Researcher: The target is tRNA 2-thiouridine synthesizing protein D from Cellvibrionaceae.

Target sequence: MLFSLVINSGPHSLHGGTSYNALQYAQALVRNQHKIHRLFFYGDGVYNLNAQAITPQGEFDLAAAWSTFINENNIDSVVCIAAAARRGVLDESESKRHNKAAPNLLGNSELSGLGQLIEAAATSDRVITFG

Starting antibody Fv, with heavy (HC) and light (LC) chains each numbered sequentially: VH: DVQLQESGPSLVKPSQTLSLTCSVTGDSIASNQWSWIRKFPGNRLEYMGFVTYSGNTKYNPSLKSRISITRDTSKNQYYLDLNSVTTEDTATYYCANKNPYYWGQGTLVTVSA VL: DIVLTQSPATLSVTPGNSVSLSCRASQSVSRNLHWYQQKSHESPRLLIKYANKLESGIPSRFSGSGSGTDFTLSINSVETEDFGMYFCQQGLLFPYTFGGGTKLEIK

Backbone model:
Amino acid sequence: MLFSLVINSGPHSLHGGTSYNALQYAQALVRNQHKIHRLFFYGDGVYNLNAQAITPQGEFDLAAAWSTFINENNIDSVVCIAAAARRGVLDESESKRHNKAAPNLLGNSELSGLGQLIEAAATSDRVITFG
Amino acid sequence: DVQLQESGPSLVKPSQTLSLTCSVTGDSIASNQWSWIRKFPGNRLEYMGFVTYSGNTKYNPSLKSRISITRDTSKNQYYLDLNSVTTEDTATYYCANKNPYYWGQGTLVTVSA
Amino acid sequence: DIVLTQSPATLSVTPGNSVSLSCRASQSVSRNLHWYQQKSHESPRLLIKYANKLESGIPSRFSGSGSGTDFTLSINSVETEDFGMYFCQQGLLFPYTFGGGTKLEIK
Repeated sequence: MLFSLVINSGPHSLHGGTSYNALQYAQALVRNQHKIHRLFFYGDGVYNLNAQAITPQGEFDLAAAWSTFINENNIDSVVCIAAAARRGVLDESESKRHNKAAPNLLGNSELSGLGQLIEAAATSDRVITFG
Repeated sequence: DVQLQESGPSLVKPSQTLSLTCSVTGDSIASNQWSWIRKFPGNRLEYMGFVTYSGNTKYNPSLKSRISITRDTSKNQYYLDLNSVTTEDTATYYCANKNPYYWGQGTLVTVSA
Repeated sequence: DIVLTQSPATLSVTPGNSVSLSCRASQSVSRNLHWYQQKSHESPRLLIKYANKLESGIPSRFSGSGSGTDFTLSINSVETEDFGMYFCQQGLLFPYTFGGGTKLEIK
């Protein structure tokens, strides 16, 4: 089956929060021979893809886990551009355009609009929202 | 086994467009994300950009708007166009997957009058 | 862009000895650093993913370590087929970048 996941929660939960659950679900889909059409990070979910986030010692590094999962499974990872901009998550183009010091969006992910979510809903067998 | 093979001219004149083809066998190009990387004389490597499953692209800002990466899924090929070349674009050009974990053999392109 | 500085630029070694190659990043890349080997007239070959994960089919005499800004590729008991160029590459932020390379040559 073809799935798309919408992740609306950031990596901040220390008790197996919603983003952690989303990652576990995504990994299980791949293990069970399903396909992920798109990951769409919206709202506070954009923080999962901030390369400058620091994970305290002894905690699970969820941002690193998302990065590796997206890269190794060739996942189409999309971040809402408006939600990212409000939260200071920028690619190089947006960082330069707004005269910011540096980009911080993971390089395997792309800023885009809600059209990518609409396309995912039209194409996927299931759309699962976390958060 | 996935195999990548670059093809195109070995000599391009300044101000022209450098155009290369990557032929992919053993995988559908629609099923993966693909990149171009170049190696300058003196062994400096530059990641030029990639194309996604849907045909969207991401380009190294160092190439400004000179670069274009396109696909033809019916031929299982993807392409590099680099406009307005100078002698400083002389390099070995590689196609690869996005990561880039596996690479083609490379093709030397010389830009010379 | 994240600059990767490899040292030394050239390393001369007698086969059977062990060597370490350094890669330093201009800012933290966490563990998102990969190592490639390129022999004369060949394409780059992936050796190590994510700082320390040995790629399938690569001899166990290769190993990697490091996190953040300082990374090391180690070759235990260098063999004659190991001579060539070695590159590190960061995959954390786009554009992805490579180090300038270390040439491993026979002493």

Modeller: Every structure and outcome here reflects a computational model's view of the interface, not a laboratory measurement.

Researcher: The first trial changes HC lysine 58 to histidine and LC leucine 92 to tyrosine. Is predicted binding increased, decreased or unchanged?

Modeller: Decreased, sharply. In the parent sequence, HC Lys58 in CDR-H2 hydrogen-bonds to the target's Ser109 backbone, while LC Leu92 in CDR-L3 rests against target Ala51 and pairs backbone to backbone with Gly107. Histidine may lack the reach, or tyrosine may crowd the loop, but the variant has no reliable placement to examine.

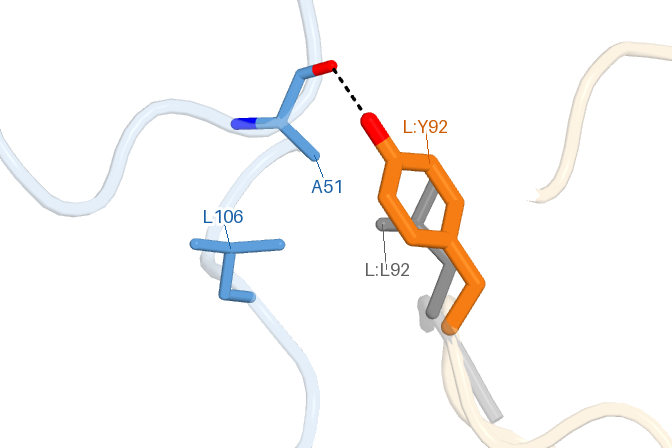
LC leucine 92 to tyrosine near target Ala51 and Leu106, with the old side chain gray, the new one orange and target residues blue. Throughout, dashed lines are the polar contacts of just the one model drawn; a bond that most other predictions lack is treated as absent in the text.

Researcher: Do HC asparagine 56 to aspartate and LC leucine 93 to tyrosine make a weaker predicted binder?

Modeller: Yes, much weaker. HC Asn56 only grazes target Glu110 and Gln116, and LC Leu93 lies against target Asn104. Aspartate beside Glu110 could be repelled, though the modelled complex is too uncertain to single out either mutation.

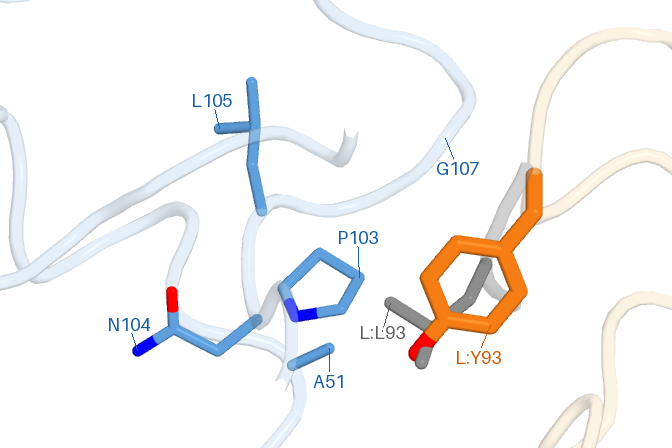
LC leucine 93 to tyrosine near target Ala51, Asn104 and Gly107.

Researcher: With HC asparagine 99 to serine and LC tyrosine 50 to serine, is the binder expected to become less sticky?

Modeller: Yes, far less sticky, with no dependable pose. HC Asn99 in CDR-H3 hydrogen-bonds to target Asn71. LC Tyr50 in CDR-L2 bonds to target Asn71 and Glu72 and covers Thr68 and Glu72. Serines are probably too short to keep this hold on the helix.

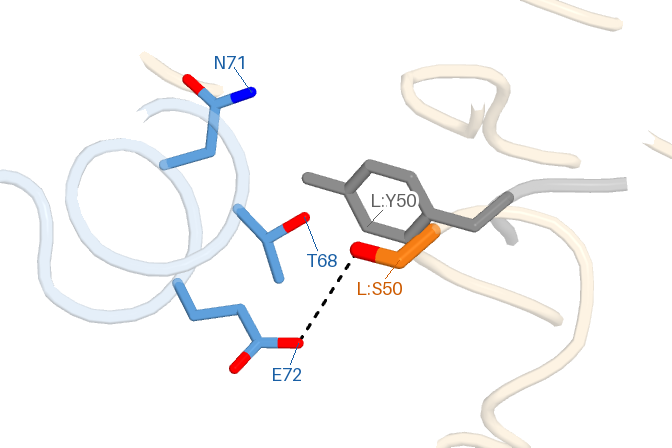
LC tyrosine 50 to serine beside target Thr68, Asn71 and Glu72.

Researcher: Are HC asparagine 56 to serine and LC leucine 93 to aspartate likely to make it stickier?

Modeller: No, it is predicted to be much less sticky, and its position is unresolved. HC Asn56 has little contact to lose. Replacing LC Leu93 puts a charge where a nonpolar side chain meets target Asn104, which could be costly if it is shielded from water.

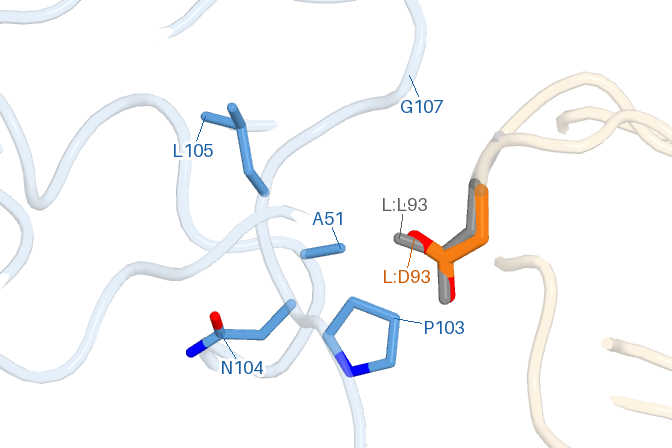
LC leucine 93 to aspartate, overlaid on the parent's pose, near target Ala51, Asn104 and Gly107.

Researcher: How would you classify the predicted effect of HC asparagine 32 to leucine with HC tyrosine 101 to histidine?

Modeller: A large decrease, leaving no trustworthy pose. HC Asn32 in CDR-H1 hydrogen-bonds to target Asn74, which a leucine side chain cannot do. HC Tyr101 bonds to target Asn71 and Glu72 and leans on Glu72, and the shorter histidine may fall short of them.

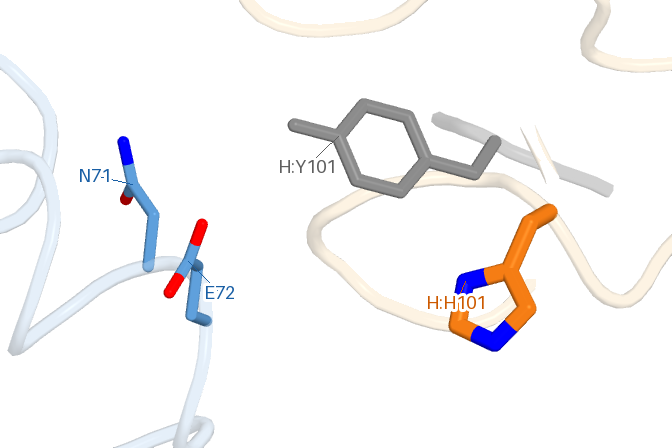
HC tyrosine 101 to histidine beside target Asn71 and Glu72.

Researcher: Do HC tyrosine 53 to phenylalanine and LC leucine 92 to tyrosine weaken predicted binding?

Modeller: Yes, greatly. HC Tyr53 lies along target Asn74, Ile75 and Asp76 and hydrogen-bonds to the Asn74 backbone. Phenylalanine keeps the ring but lacks the hydroxyl. LC Tyr92 again appears in a variant that cannot be placed, making it suspect, although it is not tested alone.

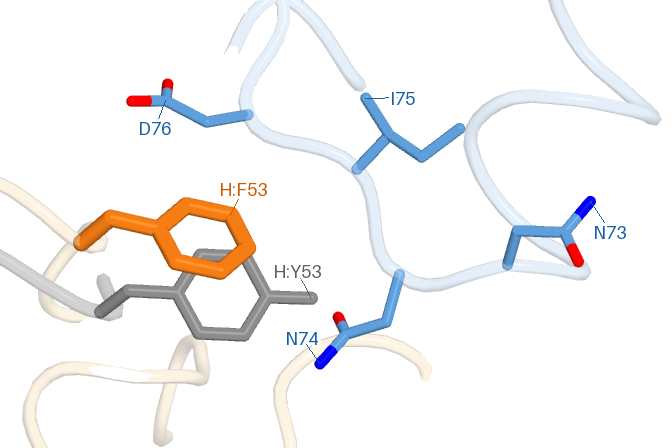
HC tyrosine 53 to phenylalanine beside target Asn74, Ile75 and Asp76.

Researcher: With HC serine 31 to lysine and LC glycine 91 to asparagine, is it expected to become less sticky?

Modeller: No, it is predicted to become stickier, and this becomes the parent sequence. HC position 31 makes no lasting contact before or after, and LC Asn91 merely brushes target Asn71, so direct contacts explain little. Elsewhere, LC Asn32 gains a hydrogen bond to target Ser67, and LC Leu93 settles against target Ala51. HC Tyr53 loses its packing with target Asn74 and Ile75, and HC Asn99 its bond to the target's Asn71 backbone. The binder may be seated a little differently.

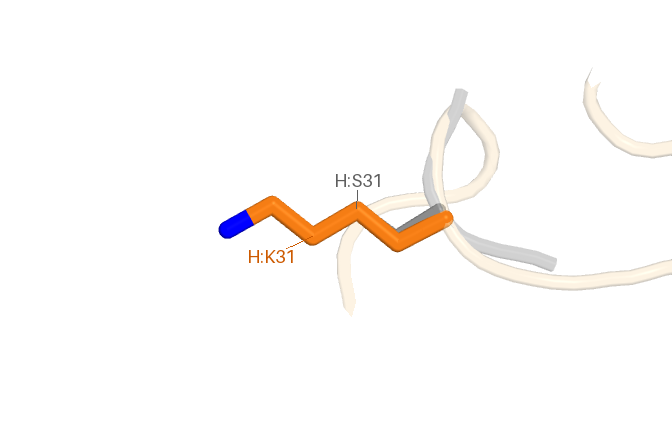
HC serine 31 to lysine, with no target residue near enough to show.

Researcher: Are HC lysine 98 to aspartate and LC asparagine 91 to leucine likely to make it stickier?

Modeller: No, likely far less sticky, with no credible placement. HC Lys98 rests against target Asn108, and aspartate both shortens it and reverses its charge near an acidic surface. Leucine at LC 91 removes a polar group beside target Asn71. Either could contribute.

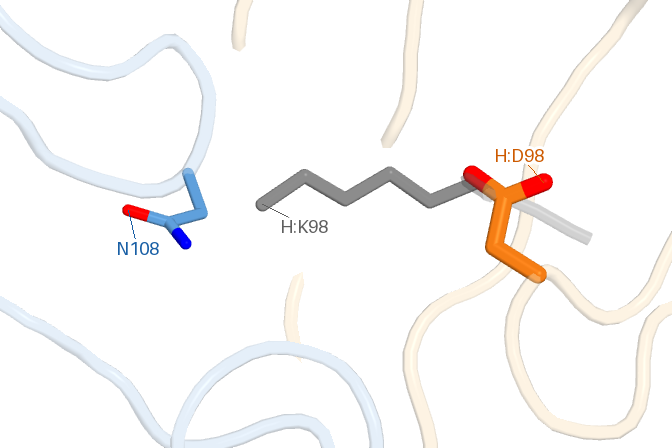
HC lysine 98 to aspartate beside target Asn108.

Researcher: For HC lysine 58 to tyrosine with HC proline 100 to lysine, is predicted binding increased, decreased or unchanged?

Modeller: Strongly decreased, and the pose is uncertain. Like histidine earlier, tyrosine replaces the flexible amine that reaches the target's Ser109 backbone with a rigid ring. HC Pro100 has no stable target contact, but it may help shape CDR-H3.

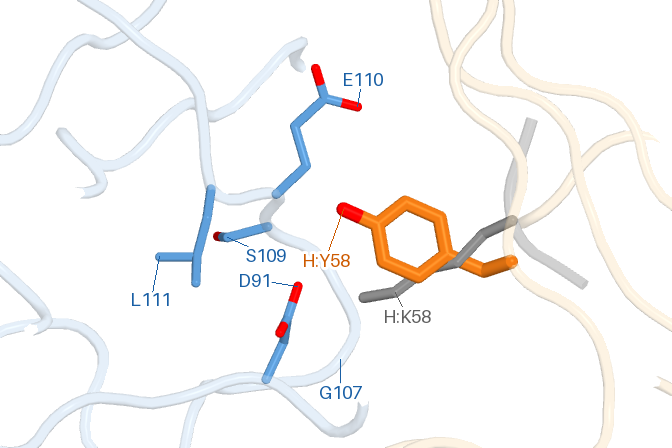
HC lysine 58 to tyrosine near target Asp91, Gly107, Ser109 and Glu110.

Researcher: Do HC serine 54 to lysine and LC asparagine 32 to glutamine make a weaker predicted binder?

Modeller: No, a stronger one, which becomes the parent sequence. HC Ser54 hardly reaches target Asp76. Lysine lies against it, forms salt bridges with target Asp76 and Glu110, and hydrogen-bonds to Gln116. That acidic pair plausibly outweighs the like charge of target Arg38 nearby. In CDR-L1, LC Gln32 keeps the bond to target Ser67 and adds one to Thr68. Both longer side chains find new partners, so the credit cannot be divided.

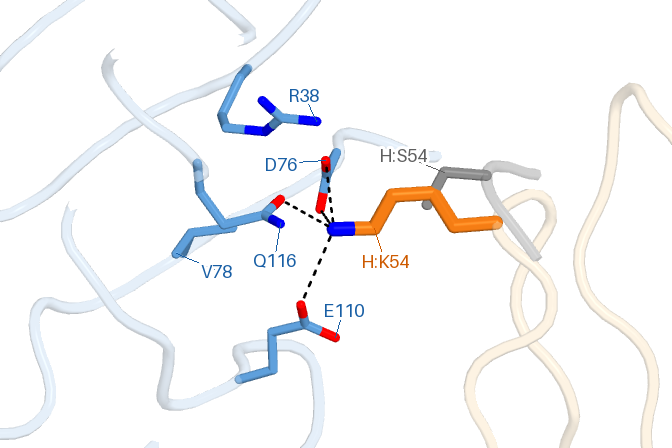
HC serine 54 to lysine among target Arg38, Asp76, Glu110 and Gln116.

Researcher: With LC asparagine 91 to tyrosine and LC phenylalanine 94 to tryptophan, is it expected to become less sticky?

Modeller: Yes, much less. LC Tyr91 turns a light touch on target Asn71 into packing, while LC Trp94, like the phenylalanine, only skims target Glu92 and Gly107. Some backbone bonds appear elsewhere, but HC Tyr53 loses its bond to target Asp76, HC Lys58 its bond to target Gly107, and HC Tyr101 its packing with target Glu72. The added bulk may shift the binder, though these mixed changes do not clearly explain so large a drop.

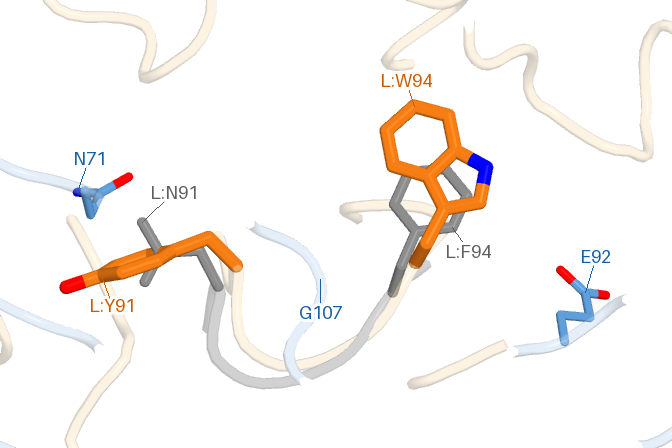
LC phenylalanine 94 to tryptophan and LC asparagine 91 to tyrosine near target Asn71, Glu92 and Gly107.

Researcher: Are LC leucine 93 to tyrosine and LC tyrosine 96 to asparagine likely to make it stickier?

Modeller: No, likely far less sticky. LC Tyr93 preserves the packing with target Ala51 and Asn104 and adds a hydrogen bond to Gln52, so a ring can fit there. But LC Tyr96 lies against target Gly107 and bonds to its backbone, and asparagine loses both contacts. Despite some new bonds elsewhere, HC Lys54 also lets go of target Glu110 and Gln116. Losing LC Tyr96 seems the likelier cause.

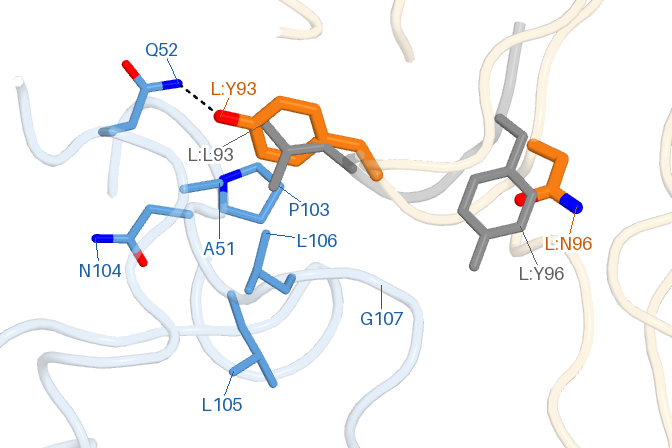
LC leucine 93 to tyrosine and LC tyrosine 96 to asparagine near target Ala51, Gln52, Asn104 and Gly107.

Researcher: How would you classify the predicted effect of HC tyrosine 101 to phenylalanine with LC tyrosine 96 to arginine?

Modeller: A steep decrease, without a reliable pose. Phenylalanine lacks the hydroxyl HC Tyr101 can offer target Glu72. Arginine can donate hydrogen bonds, but may not replace the ring of LC Tyr96 against target Gly107.

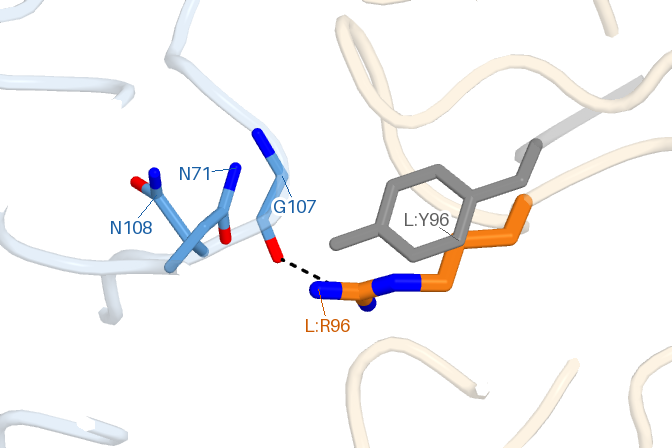
LC tyrosine 96 to arginine near target Asn71, Gly107 and Asn108.

Researcher: Do HC asparagine 99 to isoleucine and LC serine 30 to aspartate weaken predicted binding?

Modeller: Yes, severely. HC position 99 is now marginal to the interface with either side chain. LC Ser30 hydrogen-bonds to target Asp61, whereas aspartate makes no lasting contact, probably because the charges repel. HC Lys58 also loses its backbone partners, target Gly107 and Ser109, and LC Gln32 loses target Thr68.

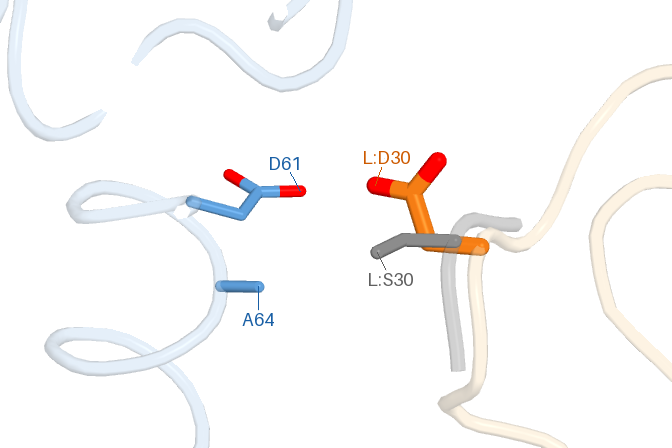
LC serine 30 to aspartate near target Asp61 and Ala64.

Researcher: With HC tyrosine 53 to phenylalanine and LC tyrosine 50 to phenylalanine, is it expected to become less sticky?

Modeller: Yes, less sticky, though the drop is milder than the earlier ones. Both rings still pack, HC Phe53 along target Asn74 to Asp76 and LC Phe50 over target Thr68 and Glu72. Their hydrogen bonds to the target's Asn74 and Asp76 backbone and to Glu72 disappear, and HC Lys58 trades its backbone bonds for a salt bridge with target Asp91. The hydroxyls appear to add something that packing cannot supply.

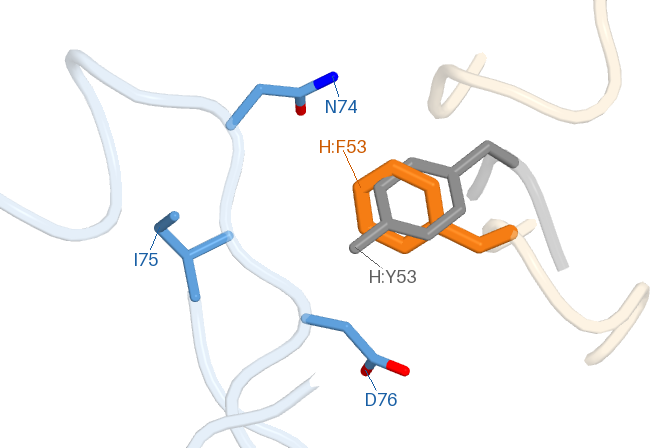
HC tyrosine 53 to phenylalanine alongside target Asn74, Ile75 and Asp76.

Researcher: Are LC serine 30 to glycine and LC tyrosine 50 to phenylalanine likely to make it stickier?

Modeller: No, likely much less sticky, and the complex is poorly defined. The mutations remove hydroxyls facing target Asp61 and Glu72. Since LC Phe50 is compatible with a defined pose in the previous trial, losing LC Ser30 may matter considerably.

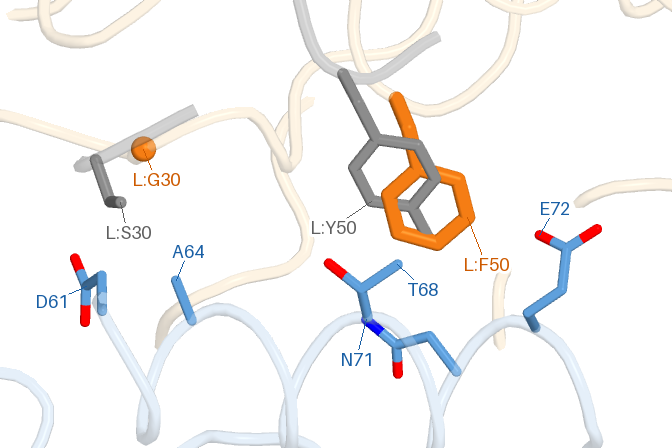
LC tyrosine 50 to phenylalanine and LC serine 30 to glycine near target Asp61, Thr68 and Glu72.

Researcher: For LC tyrosine 50 to glutamine with LC phenylalanine 94 to serine, is predicted binding increased, decreased or unchanged?

Modeller: Greatly decreased. LC Gln50 still meets target Thr68 but loses both the packing and the bond with Glu72, suggesting that polarity alone cannot replace tyrosine. LC Ser94 remains peripheral, like the phenylalanine. HC Tyr53 and HC Lys54 also loosen their hold on target Asp76.

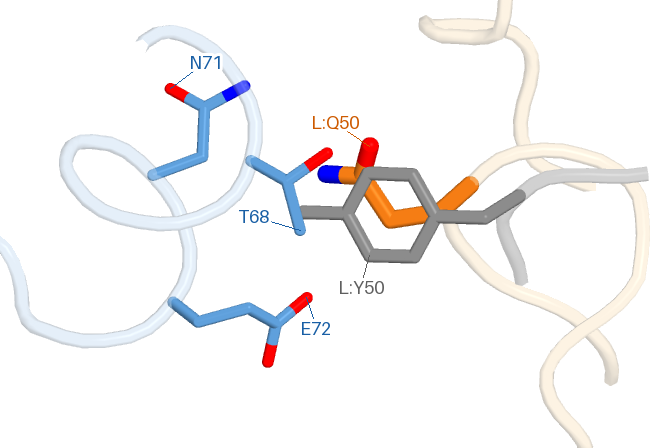
LC tyrosine 50 to glutamine beside target Thr68, Asn71 and Glu72.

Researcher: Which design is best overall?

Modeller: The one carrying HC serine 31 to lysine, HC serine 54 to lysine, LC asparagine 32 to glutamine and LC glycine 91 to asparagine. Its modelled interface is confident, and its predicted binding is far better than at the start.

Final sequence: VH: DVQLQESGPSLVKPSQTLSLTCSVTGDSIAKNQWSWIRKFPGNRLEYMGFVTYKGNTKYNPSLKSRISITRDTSKNQYYLDLNSVTTEDTATYYCANKNPYYWGQGTLVTVSA VL: DIVLTQSPATLSVTPGNSVSLSCRASQSVSRQLHWYQQKSHESPRLLIKYANKLESGIPSRFSGSGSGTDFTLSINSVETEDFGMYFCQQNLLFPYTFGGGTKLEIK

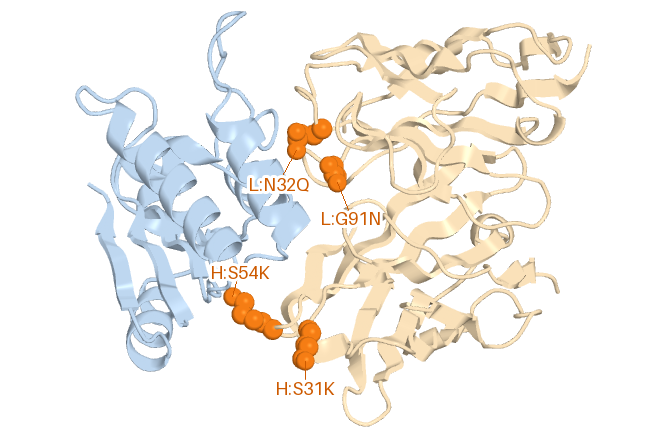
The final complex, with the target pale blue, the binder pale orange and side chains that differ from the start as orange spheres.

Researcher: What does this target want from a binder?

Modeller: The predictions favor positive charges and hydrogen-bond donors facing its acidic residues. HC Lys54 bridges target Asp76 and Glu110, with neutral HC Asn56 also bonding to Glu110. Target Glu72 takes LC Tyr50, HC Tyr101 and LC Lys49. Target Asp61 suits the small hydroxyl of LC Ser30, and target Ser67 and Thr68 suit the long amide of LC Gln32.

They also favor donors for the target's exposed backbone: HC Tyr53 at Asn74 and Asp76, HC Lys58 at Gly107 and Ser109, and LC Tyr96 at Gly107. LC Leu92 and LC Leu93 provide nonpolar packing around target Ala51, and HC Lys98 rests against target Asn108.

Because mutations come in pairs, the individual preferences are inferences. The predictions disfavor stripping the interface tyrosines of their hydroxyls or rings, adding aspartate near the target's acids, replacing HC Lys58 with a ring, and putting larger side chains at LC 91 or LC 92.